# Tuning a minibinder against a release factor glutamine methyltransferase

The starting design was a 70-residue minibinder, with a three-stranded sheet and flanking helices, set against a bacterial release factor glutamine methyltransferase. Every structure and outcome described here was computed, and none was measured.

Target: MKLGALYRELRDALRRAGVDTPELDARMLTADAAGLSPGDIVLREDAEVDPAREALARAHVAARCGGTPVGRILGRREFWGLELSLSPATLEPRPDTETLVEAVLARAGGEAAPVLADIGTGSGAIAIAVLTALPEACAVATDISLEALATARANALRHGVDGRMLFVQGSYGAPLGAGFDWIVSNPPYIASAEVDRLAREVREHDPRRALDGGADGLDAYRAIVPAARHSLRPGGRLAVEIGADQGAEVAELMAENGFFDVEIIRDLAGRPRVVSGCRAR

Starting design: MSKRELLEEAVREVRKRREKPRSIYRKDGVFVLIDEDGNIYANLNGLALAKGYPSVDEAFEALLREARRR

Backbone model:
Amino acid sequence: MKLGALYRELRDALRRAGVDTPELDARMLTADAAGLSPGDIVLREDAEVDPAREALARAHVAARCGGTPVGRILGRREFWGLELSLSPATLEPRPDTETLVEAVLARAGGEAAPVLADIGTGSGAIAIAVLTALPEACAVATDISLEALATARANALRHGVDGRMLFVQGSYGAPLGAGFDWIVSNPPYIASAEVDRLAREVREHDPRRALDGGADGLDAYRAIVPAARHSLRPGGRLAVEIGADQGAEVAELMAENGFFDVEIIRDLAGRPRVVSGCRAR
Amino acid sequence: MSKRELLEEAVREVRKRREKPRSIYRKDGVFVLIDEDGNIYANLNGLALAKGYPSVDEAFEALLREARRR
Repeated sequence: MKLGALYRELRDALRRAGVDTPELDARMLTADAAGLSPGDIVLREDAEVDPAREALARAHVAARCGGTPVGRILGRREFWGLELSLSPATLEPRPDTETLVEAVLARAGGEAAPVLADIGTGSGAIAIAVLTALPEACAVATDISLEALATARANALRHGVDGRMLFVQGSYGAPLGAGFDWIVSNPPYIASAEVDRLAREVREHDPRRALDGGADGLDAYRAIVPAARHSLRPGGRLAVEIGADQGAEVAELMAENGFFDVEIIRDLAGRPRVVSGCRAR
Repeated sequence: MSKRELLEEAVREVRKRREKPRSIYRKDGVFVLIDEDGNIYANLNGLALAKGYPSVDEAFEALLREARRR
């Protein structure tokens, strides 16, 4: 059948299943099954799709209707315009996390060759995005999971930034030494009781350690903030993603640990998303 | 300079400051971190160690093993 007709059938199936973004999801799933790009759905709608590829597209959409996220079906996700491979050990990078990348890039303009640490790097999304935008930057990507670090290394190679990265196994509080210009993290920040109430597609497909921030959602920040104070150079900056209700508490934690110029940065929807602070002497 | 000598120089430069040791060296495609446990992480022009090593000799032998896997 024709590509455009297959797309519209599968889009309508996703609409009937109540998927939040049926047009986008159908474009991605149909194009992947057909061996084409999502743009080809528009540009090549009269292309013929053979029966085997048609069956694969229907299988993709059936999985999506059953609650499997698109990124898990494809084993990859777009973040900051970069295609990233995913693994079971990595969180699927969310669009909201691009606010952290923007916050770093907006504030990094004076540094010729910054060195940053990405704590809990997962798929490498944040570090890779920053290094793509800052050709002279280097990064140390840390994660407790060796599988996550292998995924991040493969993504770094894919995007040509692996020559400017190191991959270090470590927890959120692990000592990295000193002299960093930037430390960034999207740590787990959801309260433990709330993790069990998450939508099935998040709870069942992302690793719990990537979501669970302890009883009050702040455990990772309590490890990261003092460790970052130690590892940053004087005048270096910490930036962390937060849950929308955590801005004041994370900002206070930074102030208590000798950070100044602490600010809460909002995403495009106006919600608090990032807290940034500068290390005092 | 040989790749071994580049690694040795990088490690020496990182260790040079005794009061507040700088953990990071970056120059001409050499990127080295020495963590607070003394483990050496290195990337020589895209040839990266998969973990930290306690000495230059071990780190360089691991880099040679990584090169052979390619």

The binder laid its sheet across the target's strands. Its I24, F31, L33 and Y41 covered a largely hydrophobic surface that included the target's V115, C138, V140, L166, V168 and F180. Around this patch, binder S23 hydrogen-bonded to the backbone of A178, and binder N43 to the backbones of D162 and M165. On one side, binder E36 reached the target's H230. On the other, binder E66 formed a salt bridge with R153, on a target helix.

Each variant below was made from the running best and compared with it.

## 1. R26I

R26, on the binder's first strand, hydrogen-bonded to the backbone of the target's E136 and rested against C138. With isoleucine there, predicted affinity was essentially unchanged, and the starting design remained the running best.

I26 gave up the hydrogen bond but kept C138 and reached V115, which the binder's I24 and F31 stopped touching. The hydrophobic contact seems to have been redistributed with little net gain.

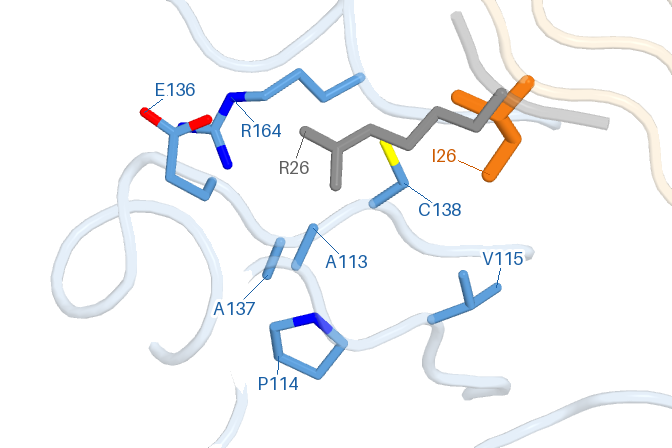
R26I near the target's V115, E136 and C138, with the old side chain in gray, the new one in orange and target residues in blue. Each close-up shows one of several predicted models, with close polar atoms joined by dashes; the text follows the consensus of the predictions, so the two can differ.

## 2. A50L

A50 sat in a binder loop, only grazing the target's R153 and F167. The leucine variant came out ahead in the prediction and became the running best.

L50 nestled against L149, A150 and R153 on the target helix and against F167 on a nearby strand, while the binder's A48 also gained contact with F167. Leucine probably filled a hydrophobic hollow that alanine was too short to reach. Even R153 suits such a partner, since the stem of an arginine is nonpolar.

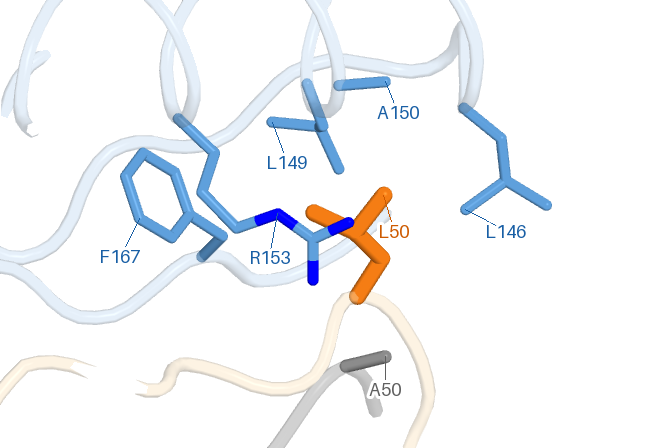
A50L beside the target's L149, A150, R153 and F167.

## 3. G46A

The binder's G46 lay in a loop, just within reach of the target's D162 and G163. Adding a methyl group was strongly disfavored by the calculation, and the substitution was dropped.

The variant could not be placed reliably on the target, leaving no new contacts to interpret. Glycine can adopt backbone angles that strain other residues, and it fits where a side chain would collide. Either property might have mattered here.

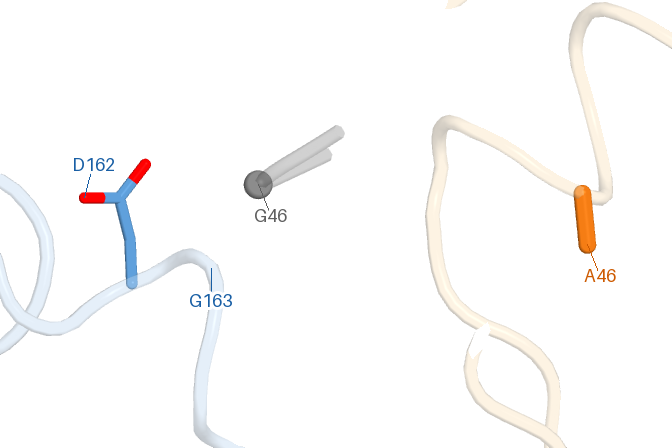
G46A near the target's D162 and G163, with the variant overlaid on the earlier design's pose.

## 4. Y41L

On the binder's third strand, Y41 leaned against the target's V168. Predicted affinity fell sharply with leucine in its place, so tyrosine stayed.

Here too, no trustworthy binding pose emerged. Hydrophobicity alone was apparently not enough. A flat ring may cover this stretch of target strand, or support the binder's own sheet, in a way that a shorter, branched side chain cannot.

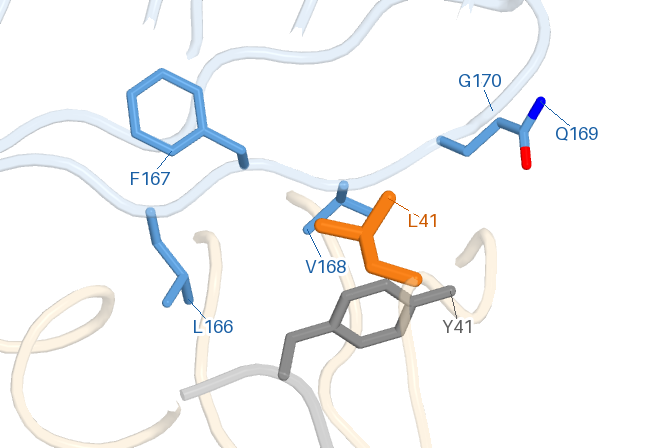
Y41L overlaid on the earlier design's pose, near the target's L166, F167 and V168.

## 5. F31G

F31 projected from the binder's middle strand onto the target's C138, A139, R164, M165 and L166. Replacing it with glycine put the variant behind in the prediction, and the running best kept its phenylalanine.

G31 retained only a faint contact with L166. The binder's I24 also lost F180, and its R26 lost C138. Removing the ring probably left a gap between the two sheets, and glycine's flexibility may have loosened the strand as well.

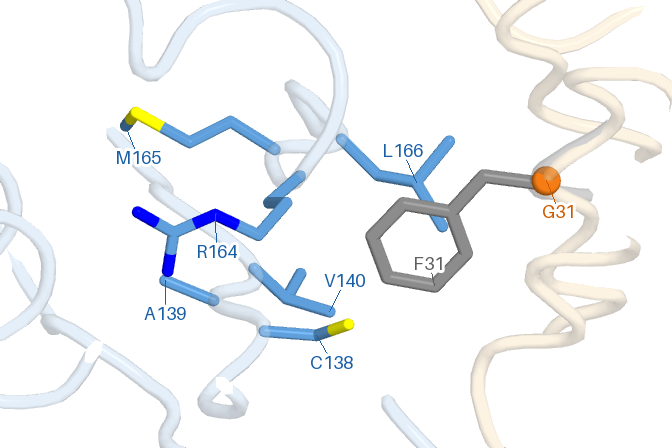
F31G facing the target's C138, A139, R164, M165 and L166.

## 6. Y41F

This substitution removed just the hydroxyl from binder Y41, the residue resting on the target's V168. The calculation showed no real preference, and the running best stood.

F41 met V168 as tyrosine had. Taken with the leucine result, this suggests that the aromatic ring was the important part and the hydroxyl was dispensable.

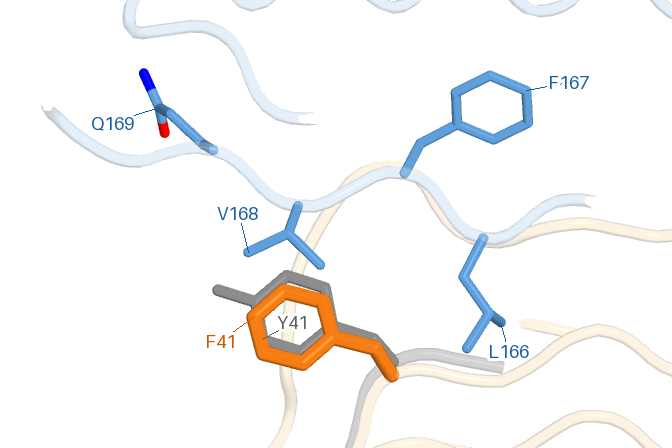
Y41F alongside the target's L166, V168 and Q169.

## 7. E36D

In the running best, the binder's loop residue E36 touched the target's P175. Shortening it to aspartate left predicted affinity about level, and the change was not carried forward.

D36 kept that contact, made a backbone-to-backbone hydrogen bond with P175 and hydrogen-bonded to H230. These additions brought no clear benefit. Glutamate had also reached H230 in the starting design, so either acid seems able to serve at this edge.

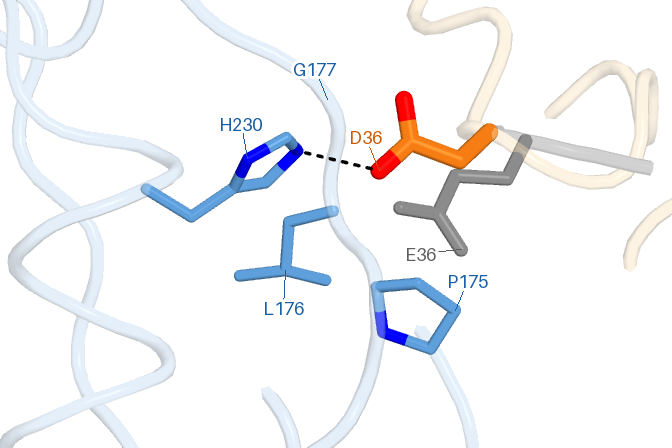
E36D near the target's P175 and H230, with the old binder overlaid on the new pose.

## 8. I24H

I24, on the binder's first strand, lay against the target's F180. Predicted affinity rose when it became histidine, making this variant the running best, with L50 retained.

H24 contacted both V115 and F180 and added a hydrogen bond to the backbone of G179. The binder's S23 also settled against G177, and its L33 against F180. Histidine plausibly suits this border between hydrophobic side chains and exposed loop backbone, because its ring can both pack and hydrogen-bond.

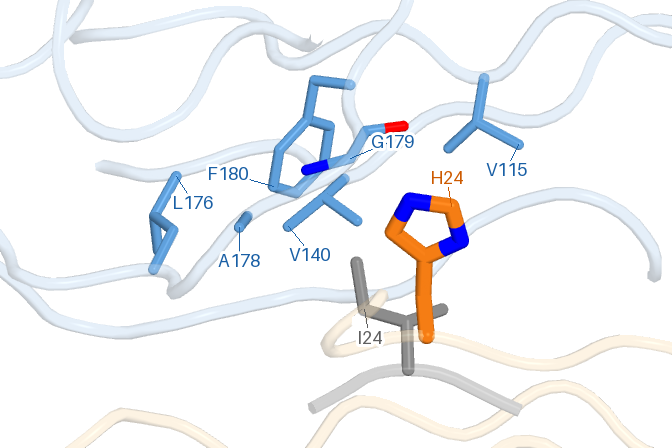
I24H next to the target's V115, G179 and F180.

## 9. L33E

From the binder's middle strand, L33 reached the target's V140 and F180. A glutamate in that position came out far behind in the prediction and was discarded.

E33 hydrogen-bonded to the backbone of G177 but lost leucine's hydrophobic contacts. The binder's S23 and H24 also lost their hydrogen bonds to the backbones of L176 and G179, respectively. Placing a charge against a nonpolar patch was probably costly, and the neighboring contacts appear to have suffered with it.

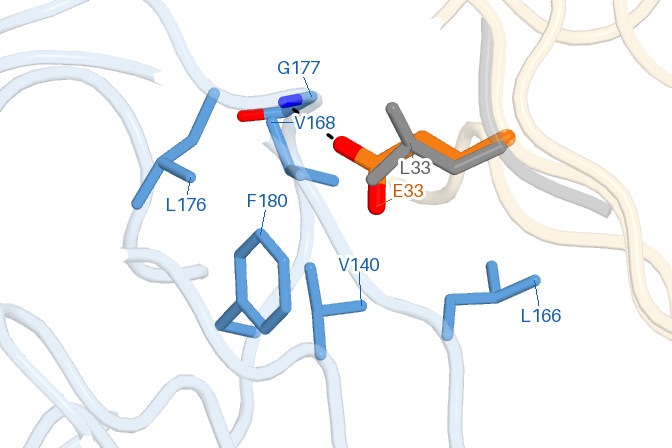
L33E among the target's V140, L176, G177 and F180.

## 10. A48I

The binder's A48, in a loop, touched the target's F167 and hydrogen-bonded through its backbone to R153. Isoleucine was neither favored nor disfavored by the calculation, so alanine remained.

I48 preserved both interactions and added packing against R153 and D162. Elsewhere, binder L33 traded V140 and F180 for L176, and binder N43 lost G163. Gains and losses may have cancelled. The backbone hydrogen bond, which either residue could supply, may also matter more here than side-chain size.

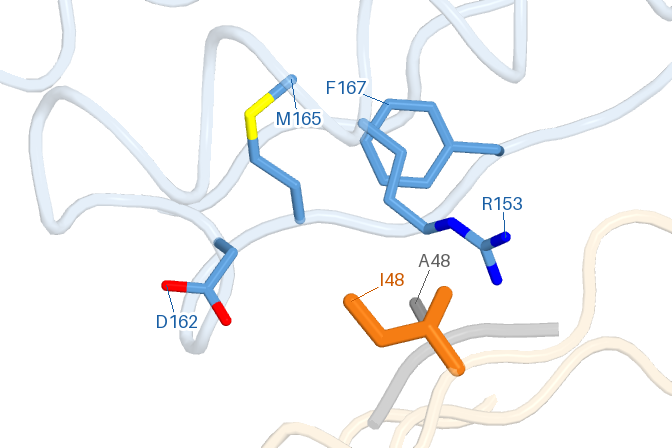
A48I beside the target's R153, D162 and F167.

## 11. L33V

Valine, a smaller hydrophobic residue, replaced binder L33 and its contacts with the target's V140 and F180. The result was a large fall in predicted affinity, and leucine was kept.

V33 touched L166 instead. Backbone hydrogen bonds from binder S23 to A178 and from binder E36 to P175 also disappeared. Although valine generally suits strands, it was probably too short to fill leucine's place. Charge therefore could not be the only source of trouble at this position.

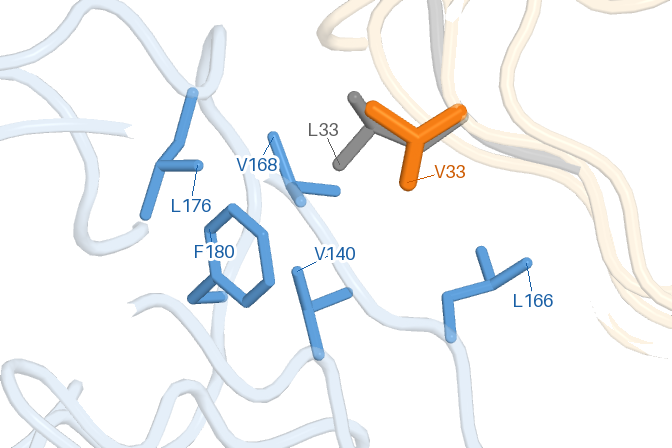
L33V near the target's V140, L166 and F180.

## 12. L33M

Methionine put a longer, unbranched chain where binder L33 met the target's V140 and F180. The calculation strongly disfavored it, leaving the running best as it was.

M33 held on to V140 but touched L176 in place of F180, and binder H24 lost F180 too. The binder's S23 and E36 lost hydrogen bonds to the backbones of L176 and P175, respectively. Glutamate, valine and methionine had each disturbed contacts with the target loop spanning P175 to F180. Leucine's particular shape may help seat the surrounding binder residues against that loop.

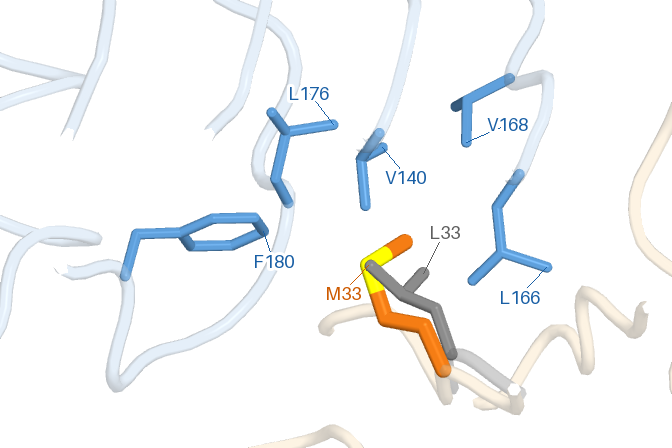
L33M near the target's V140, L176 and F180.

## 13. P21G

P21, in the loop leading into the binder's first strand, only brushed the target's A178 and G179. The calculation favored glycine, and this variant took over as the running best, keeping H24 and L50.

G21 formed a backbone-to-backbone hydrogen bond with G179. Proline has no amide hydrogen and restricts its backbone, so glycine probably freed the loop to pair with the target. Meanwhile, binder S23 lost its hydrogen bond to L176, and binder L33 no longer packed on V140 or F180. Direct contacts therefore do not fully explain the earlier sensitivity of position 33.

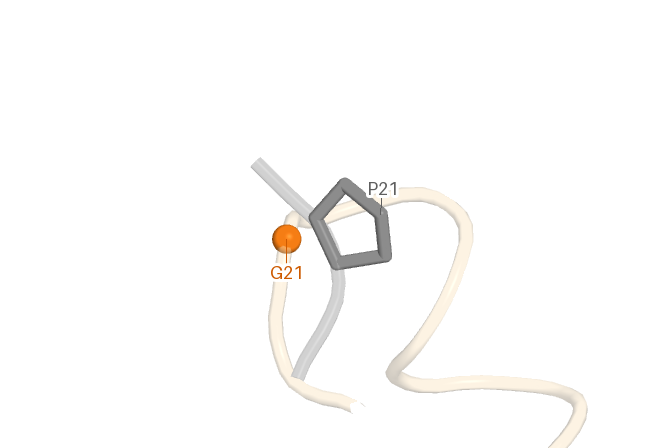
A close-up of P21G in the binder.

## 14. R22N

The next binder residue, R22, also made only glancing contact with the target's A178 and G179. Asparagine made no appreciable difference to predicted affinity and was not adopted.

N22 was similarly peripheral, and binder E36 lost its contact with G177. Neither side chain at position 22 appeared to contribute much to the interface.

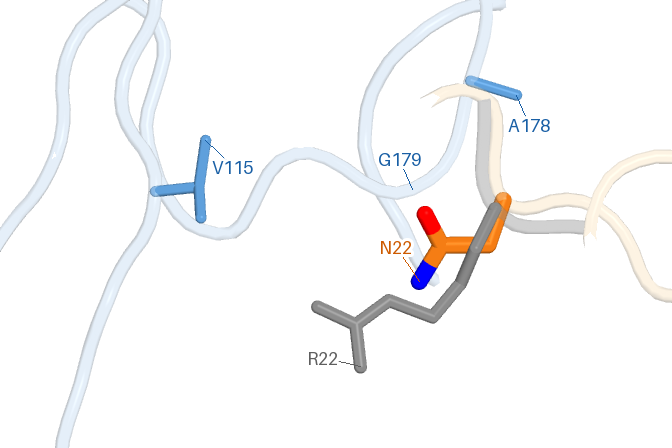
R22N near the target's A178 and G179.

## The final design and what this target wants

The best design overall was variant 13, which carried P21G+I24H+A50L. It came out far ahead of the starting design in the prediction, with a confidently modelled interface.

Final design: MSKRELLEEAVREVRKRREKGRSHYRKDGVFVLIDEDGNIYANLNGLALLKGYPSVDEAFEALLREARRR

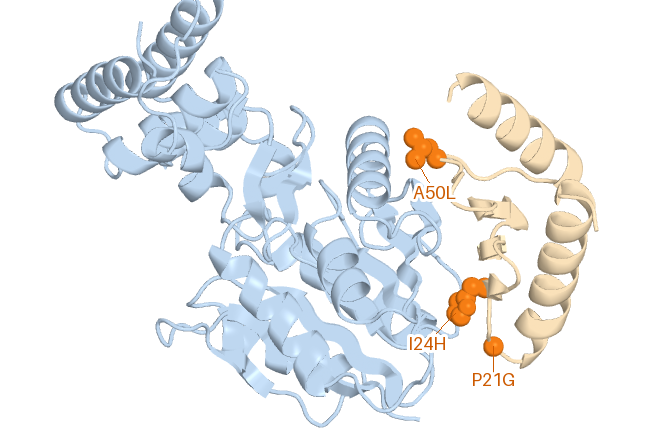
The whole final complex, with the target in pale blue, the binder in pale orange and the side chains that differ from the start as orange spheres.

The predictions favored a well-fitted hydrophobic center. That meant phenylalanine at binder position 31, over the target's C138 and L166, and an aromatic ring at 41, either tyrosine or phenylalanine, over V168. Position 33 preferred leucine to every alternative tried, and leucine at 50 extended the interface to the target's L149, A150, R153 and F167.

At the rim, the calculations favored residues that could hydrogen-bond to exposed target backbone. Glycine at binder position 21 and histidine at 24 both engaged G179, with the histidine also packing on V115 and F180. The binder's S23 and N43 hydrogen bonds and its E66 salt bridge to R153 were present in both the starting and final designs, though these residues were never varied. Positions 22, 26, 36 and 48 each tolerated the substitution tried, without a clear gain.

The changes to avoid, by these predictions, were adding a side chain at binder G46, removing the ring at 31 or 41, and making position 33 charged, shorter or unbranched.